Interface edits in a nanobody designed against a Penicillium AIG2-like protein

The starting design is a 120-residue nanobody modelled against a strand-rich face of a gamma-glutamylcyclotransferase AIG2-like domain-containing protein from Penicillium. All structures and outcomes here are model predictions, not laboratory measurements.

Target sequence: MEAKSWYPYDFQQALQNSINETDVDWFLNRPDRAPCFLYGASMLPTVLKHHVGLGQSHNIHSTMTQATLFGYQLYEFTESNIPAIIKSPSPKSTVEGLLVFNLDATQRRDLYEIEAGLMHLTPVQVQILQKTQSNTHNFRMVDAGTFTWTSRNCIGLSLVPASVWSVDGFLESPLYRHISSSQHRCDLAEPQLPARDFSYYPADTKQQGDVDLMVRQYGSVHSIEADEPEWF

Starting nanobody: QVQLQESGGGLVQAGGSLRLSCAASGSTDSILATGWYRQAPGKEREQVAGINLAGITYYADSVKGRFTISRDNDTVYLQMNSLKPEDTAVYYCAALVRTSSSSSGGTDYWGQGTQVTVSS

Predicted structure:
């Protein structure tokens, strides 16, 4: 995914960011800081900060980097253009997005309440391009959580022929303008979602069993008490 | 199992061009990324370029603008232009394959290597 010169500065920085392998190791070793793979509006740093209750001055883009998800196909809802991903029969199908490190349990719960209204929280592996100690790069597989469409009912979903959801239309939308203007206020922490403590972890070899128990105790992806987020 | 076969190496004069090929066979559906590496006598093996299934590419600073990596199905190419004597090395391709294990769990398969010699 290329950074266009007219994109918001924080999004340009996130798209160009390569995290060195020592910092990747440090993020992955932090307890209760499971990485999230994002492929829709929440991959925009301004939108992500709005959703997780962070102010405009917070630098979240330094903990974001481009990532590739394999074995999934990108779709969008025809009427809203909201993206969804579905597991593909082709193991070579790809979805491009951003991997976000260092979100705490409350922030991941807030993101879940917005993203998982119709989606399922799914453990996946994504590939990043990290910086090495010798000032070069390599590809690395990282365990993460993401949001997938698992319903057999795909009415209103259209296949996206590209591997990346286009942010260009969303950046011009009234919803993005509203979120961006709200981010100039210092107290965007006013809750729009019910407080519910949960967490998910990638398949970390040291803690996989504990992570699986916490994920299972959380319950289904779409709870009965929640309507769709206001921006759907 | 994945098997990798390099081809296209040889002797070339400085300023010349070569195209290396890496043909993959076996369980190629498991390949997530392919890279080119090189090792000159008395030096450590270094990464030259890489490409993933989404077409994301990487180049070492020493080859940027001169080398181009590309993929066509199960074959990965390295187009090497404006070759210098410093590019003389054995060139290896390597494939990173999918695994069901943890974030450290990708497995690399390596080719046997192909010699590139650039004379001045």

Numbering is sequential along each chain, not an antibody scheme. In CDR1, Leu32 and Ala33 cover target Phe70, Met141 and Phe139. CDR2 lies across the strands, with Asn52 hydrogen bonding to target Thr68 and Gln127. Binder Asp29 and framework Asp74 form salt bridges with target Lys92. Each variant is built on and compared with the incumbent, the best design so far. Edited residues are the binder's, and the residues they touch are the target's.

Variant 1 changes asparagine 52 to threonine and leucine 96 to tryptophan. Besides its hydrogen bonds, Asn52 rests on Phe139, while Leu96 in CDR3 grazes Gln127, Phe139 and Met141. Predicted affinity is far lower, and no reliable pose emerges. Threonine may be too short to reach both polar partners, or tryptophan too bulky.

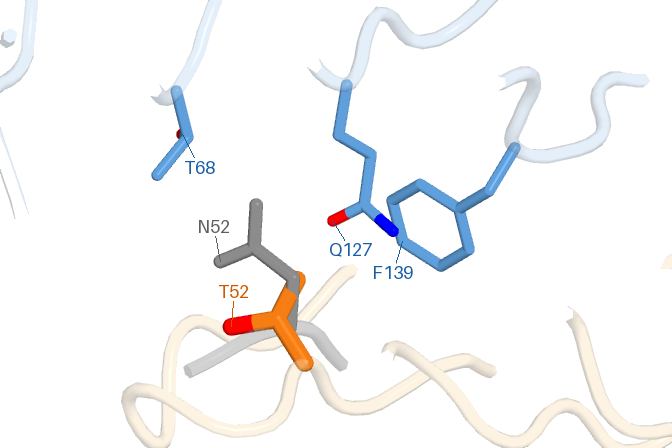
Asparagine 52 to threonine, old side chain gray and new orange, with target Thr68, Gln127 and Phe139 in blue. Throughout, dashed lines are the polar contacts of just the one model drawn; some don't hold up in repeat predictions, and the text doesn't count them.

Variant 2 takes alanine 54 to aspartate and serine 102 to alanine. Ala54 in CDR2 sits against Thr94 and Glu96, and Ser102 in CDR3 brushes Gln125 and Asp143. The pair is computed to be strongly unfavorable, leaving the pose uncertain. Repulsion between the new carboxylate and Glu96 is a plausible cause.

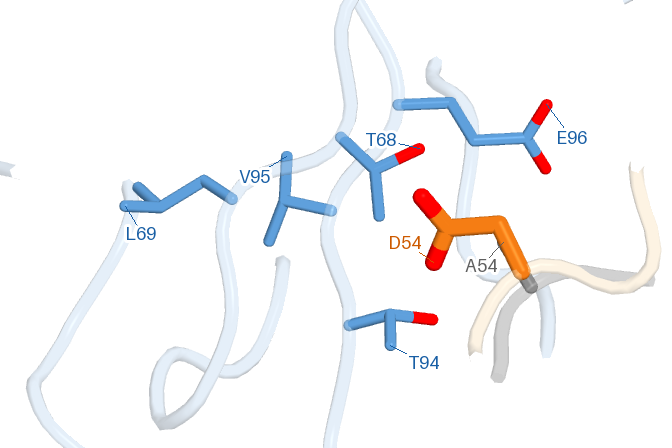
Alanine 54 to aspartate, overlaid on the earlier pose, near target Thr68, Thr94 and Glu96.

Variant 3 combines isoleucine 51 to leucine with arginine 98 to tyrosine. Ile51 in CDR2 only skims Phe139, and Arg98 in CDR3 hydrogen bonds to the Pro91 backbone. By the model, this variant is much less likely to bind and has no dependable placement. Leucine's different branching might disturb CDR2, or the rigid ring might crowd the target.

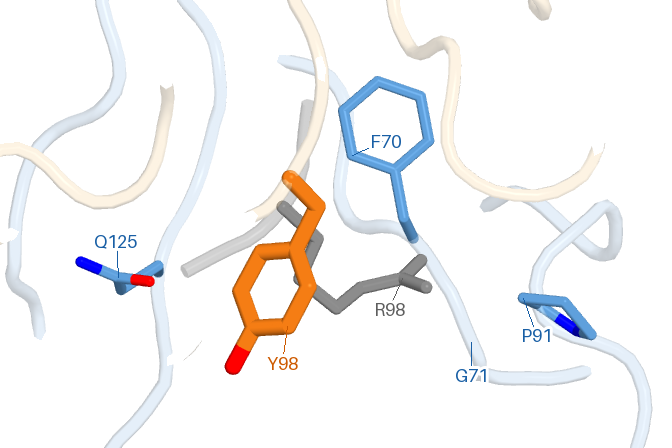
Arginine 98 to tyrosine, with target Phe70, Pro91 and Gln125.

Variant 4 makes two CDR2 edits, leucine 53 to lysine and tyrosine 58 to phenylalanine. Leu53 nestles against Phe70 and Lys92, and Tyr58 against Leu129 and His137. Predicted affinity drops steeply, and the model cannot settle on a complex. Lysine would put a positive charge beside Lys92, although the lost tyrosine hydroxyl could also matter.

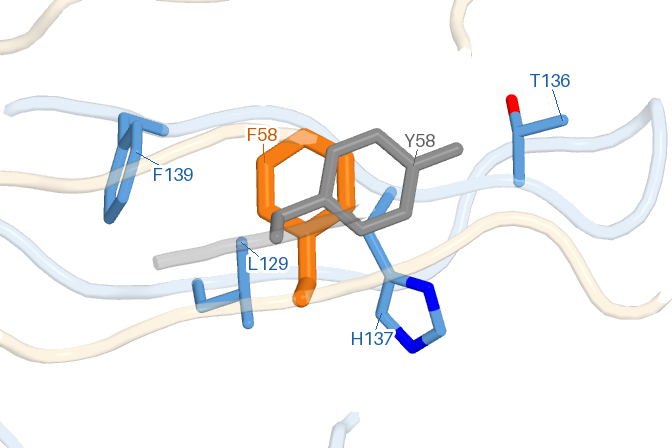
Tyrosine 58 to phenylalanine, with target Leu129, His137 and Phe139.

Variant 5 changes arginine 98 to asparagine and serine 102 to isoleucine, replacing the Pro91 hydrogen-bond donor and a light contact with Gln125 and Asp143. Predicted affinity is about the same, and the incumbent stays. Neither new residue holds a lasting contact, which suggests that the arginine's bond is dispensable.

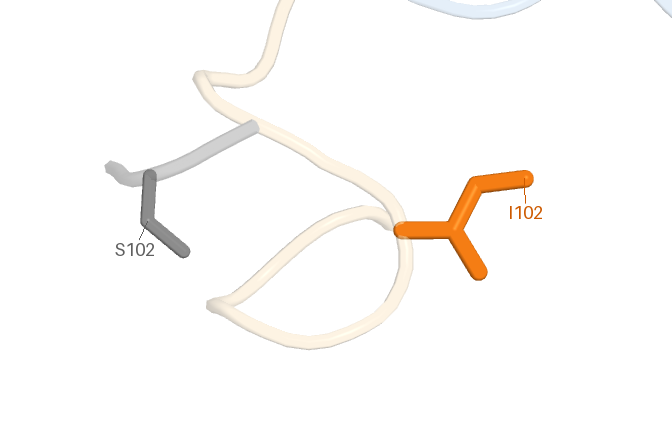
Serine 102 to isoleucine, with the old binder overlaid on the new pose and no target residue close enough to draw.

Variant 6 pairs isoleucine 51 to phenylalanine with asparagine 52 to glycine. Both old residues touch Phe139, Ile51 faintly, and Asn52 also bonds to Thr68 and Gln127. The result is computed to be highly unfavorable, without a trustworthy pose. Glycine cannot supply those side-chain bonds, and the neighboring ring may distort the loop.

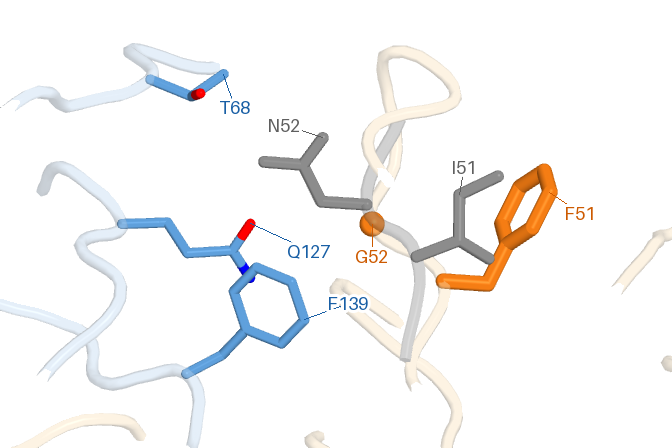
Asparagine 52 to glycine and isoleucine 51 to phenylalanine, with target Thr68, Gln127 and Phe139.

Variant 7 takes isoleucine 51 to valine and isoleucine 56 to arginine, both in CDR2. Ile51 grazes Phe139, and Ile56 has only glancing contact with Thr68, Glu96 and Phe139. Predicted affinity is higher, and both edits pass into the incumbent. Val51 still skims Phe139, while Arg56 hydrogen bonds to the Gln66 backbone and lies along Leu129. Binder Asp29 loses its packing against Pro91. Arginine's long reach probably helps, though it is not tested alone.

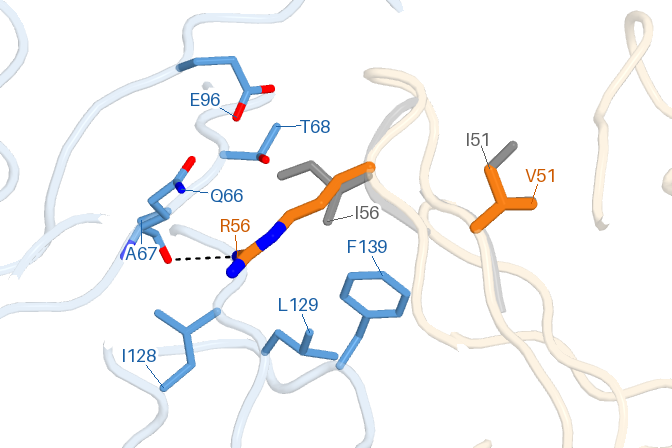
Isoleucine 56 to arginine and isoleucine 51 to valine, with target Gln66, Thr68, Glu96, Leu129 and Phe139.

Variant 8 changes leucine 53 to asparagine and leucine 96 to asparagine. Leu53 contacts Phe70 and Lys92, and Leu96 now rests on Phe139 and Met141. The design is far less likely to bind, by the model, and its pose is unresolved. Short polar amides are presumably poor cover for these largely nonpolar surfaces.

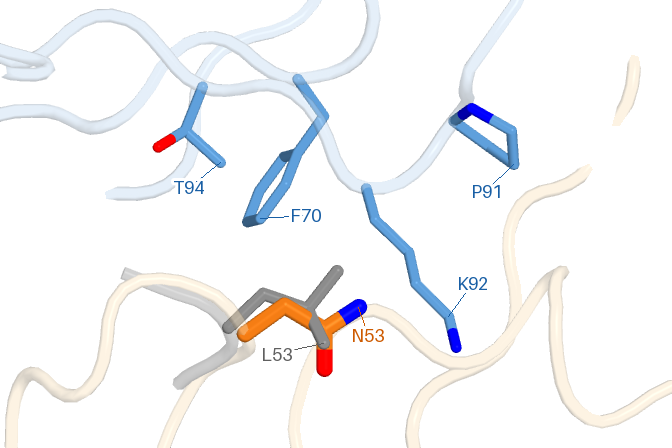
Leucine 53 to asparagine, with target Phe70, Lys92 and Thr94.

Variant 9 edits CDR3, serine 103 to tryptophan and glycine 105 to methionine. Ser103 makes a backbone hydrogen bond to Arg140, and Gly105 passes lightly over Gln130, Asn138, Phe139 and Arg140. Predicted affinity falls sharply. Trp103 instead packs against Gln125 and bonds to it through the backbone, while Met105 just reaches Gln125 and Met141. The added bulk appears to displace the loop.

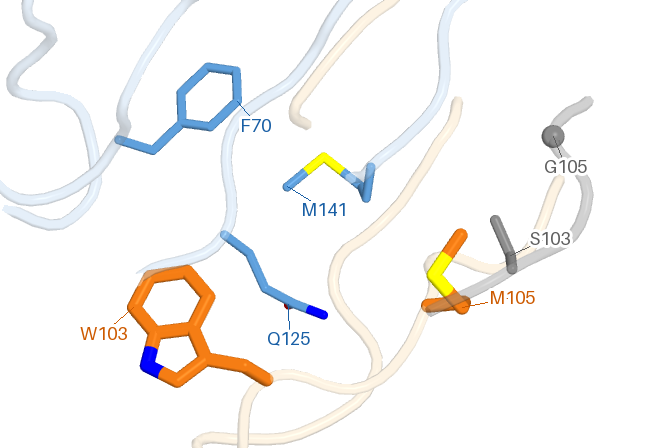
Glycine 105 to methionine and serine 103 to tryptophan, old binder overlaid on the new pose, with target Phe70, Gln125 and Met141.

Variant 10 combines alanine 54 to leucine, against Thr94 and Glu96, with glycine 105 to serine, beside Gln130 and Asn138 to Arg140. These edits are computed to be very unfavorable, and no convincing pose remains. Both add volume where there may be little room.

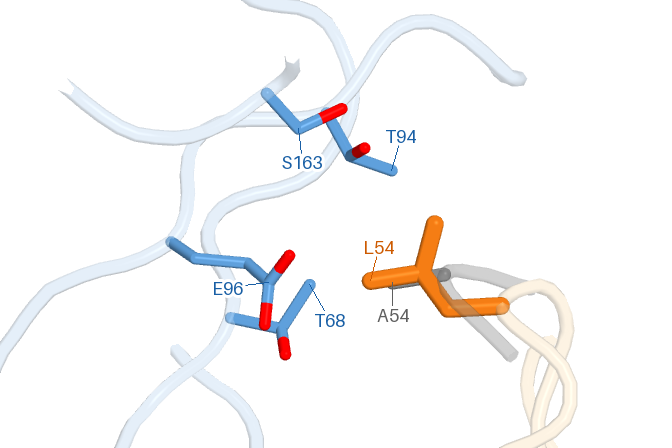
Alanine 54 to leucine, with target Thr68, Thr94 and Glu96.

Variant 11 has one edit, leucine 53 to phenylalanine, at the contact with Phe70 and Lys92. Predicted affinity is lower. Phe53 keeps the same partners, so the contacts do not explain the loss. The site may prefer leucine's shape as well as its nonpolar character.

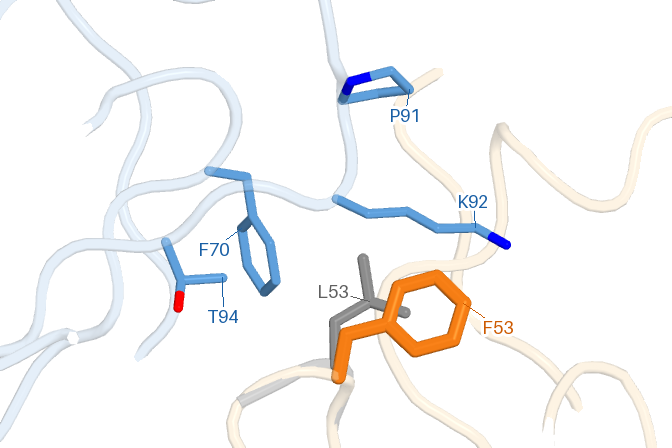
Leucine 53 to phenylalanine, with target Phe70, Pro91 and Lys92.

Variant 12 takes leucine 32 to methionine and serine 104 to aspartate. Leu32 covers Phe70 and Met141, and Ser104 in CDR3 forms a backbone hydrogen bond to Gln130. By the model, the variant is less likely to bind. Met32 retains both partners and adds a backbone bond to Gln127, but Asp104 has no stable contact. Losing the Gln130 link may outweigh that addition.

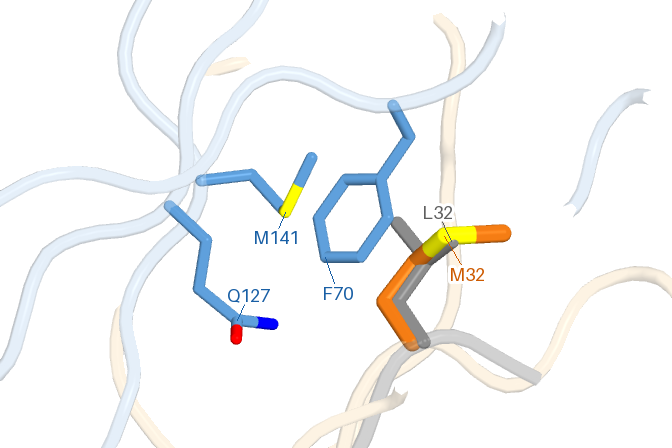
Leucine 32 to methionine, with target Phe70, Gln127 and Met141.

Variant 13 changes asparagine 52 to tyrosine and glycine 105 to aspartate. Asn52 bridges Thr68 and Gln127 beside Phe139, and Gly105 skims Gln130 and the stretch around Phe139. Predicted affinity is much lower, with no credible pose. Tyrosine probably cannot reproduce the compact amide's bonds, and position 105 may not accommodate a side chain.

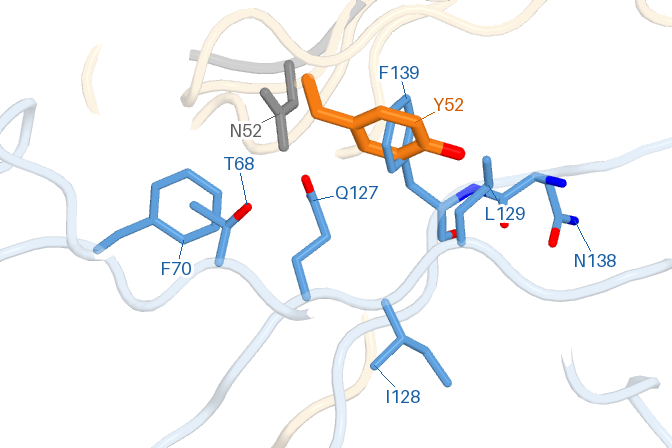
Asparagine 52 to tyrosine, overlaid on the earlier pose, near target Thr68, Gln127 and Phe139.

Variant 14 makes serine 101 to glycine and serine 102 to asparagine in CDR3. Ser101 bonds through its backbone to Gln125, and Ser102 now hydrogen bonds to both the backbone and side chain of Asp143. The pair is computed to be favorable and is carried forward. Gly101 keeps the Gln125 bond. Asn102 keeps the bond to the Asp143 backbone and packs against Asp143 and Leu28, while binder Ser103 gains a bond to the Met141 backbone. Glycine's flexibility and asparagine's reach may together seat the loop better.

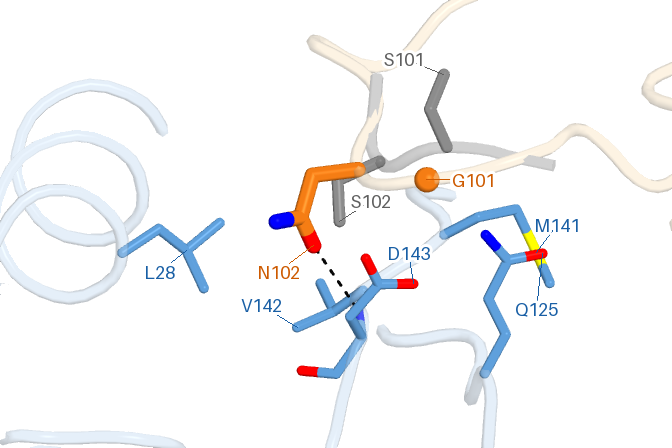
Serine 102 to asparagine and serine 101 to glycine, with target Leu28, Gln125, Met141 and Asp143.

Variant 15 changes only tyrosine 58 to histidine. Tyr58 leans on Leu129 and His137 and now also hydrogen bonds to the His137 backbone. This design is more likely to bind, by the model, and becomes the incumbent. His58 gives up the hydrogen bond but adds Phe139 to its packing partners. The smaller ring seems to fit more snugly.

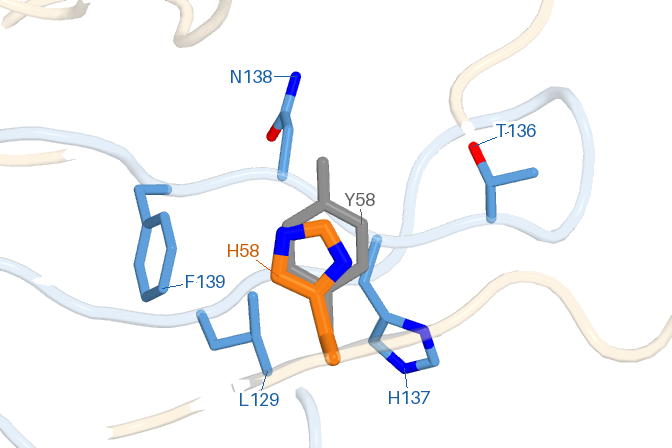
Tyrosine 58 to histidine, with target Leu129, His137 and Phe139.

Variant 15 is the best design overall, carrying Val51, Arg56, His58, Gly101 and Asn102. Its predicted affinity is far higher than that of the starting design, and its interface is modelled with confidence.

Final nanobody: QVQLQESGGGLVQAGGSLRLSCAASGSTDSILATGWYRQAPGKEREQVAGVNLAGRTHYADSVKGRFTISRDNDTVYLQMNSLKPEDTAVYYCAALVRTSGNSSGGTDYWGQGTQVTVSS

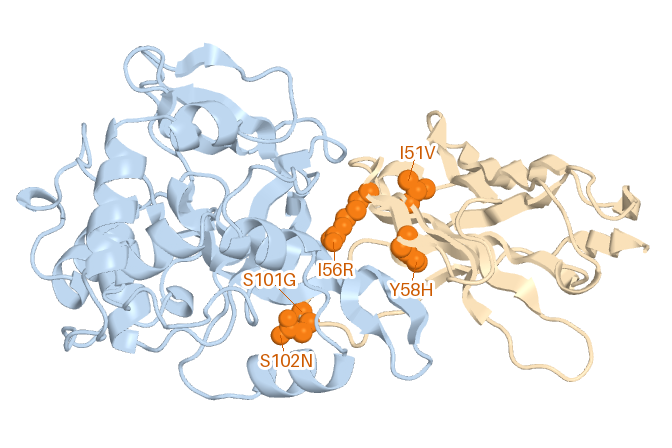
The final complex, target pale blue and binder pale orange, with side chains that differ from the start as orange spheres.

The predictions favor a binder that covers target Phe70, Phe139 and Met141 with modest nonpolar side chains: Leu32, Ala33, Leu53 and Leu96. In CDR2 they favor an amide at 52 for Thr68 and Gln127, alanine at 54 beside Glu96, a long hydrogen-bond donor at 56 for the Gln66 backbone, and histidine at 58 against Leu129, His137 and Phe139. Binder Asp74 pairs with target Lys92 throughout the starting and final models. CDR3 appears best with small residues whose backbone can bond to Gln125, Gln130, Arg140 and Met141, plus asparagine at 102 near Asp143.

The predictions argue against replacing Asn52 or Leu53, enlarging Ala54 or Gly105, and placing like charges beside target Glu96 or Lys92. Only the histidine at 58 and the phenylalanine at 53 are tested singly, so the other preferences are inferred from paired edits and modelled contacts.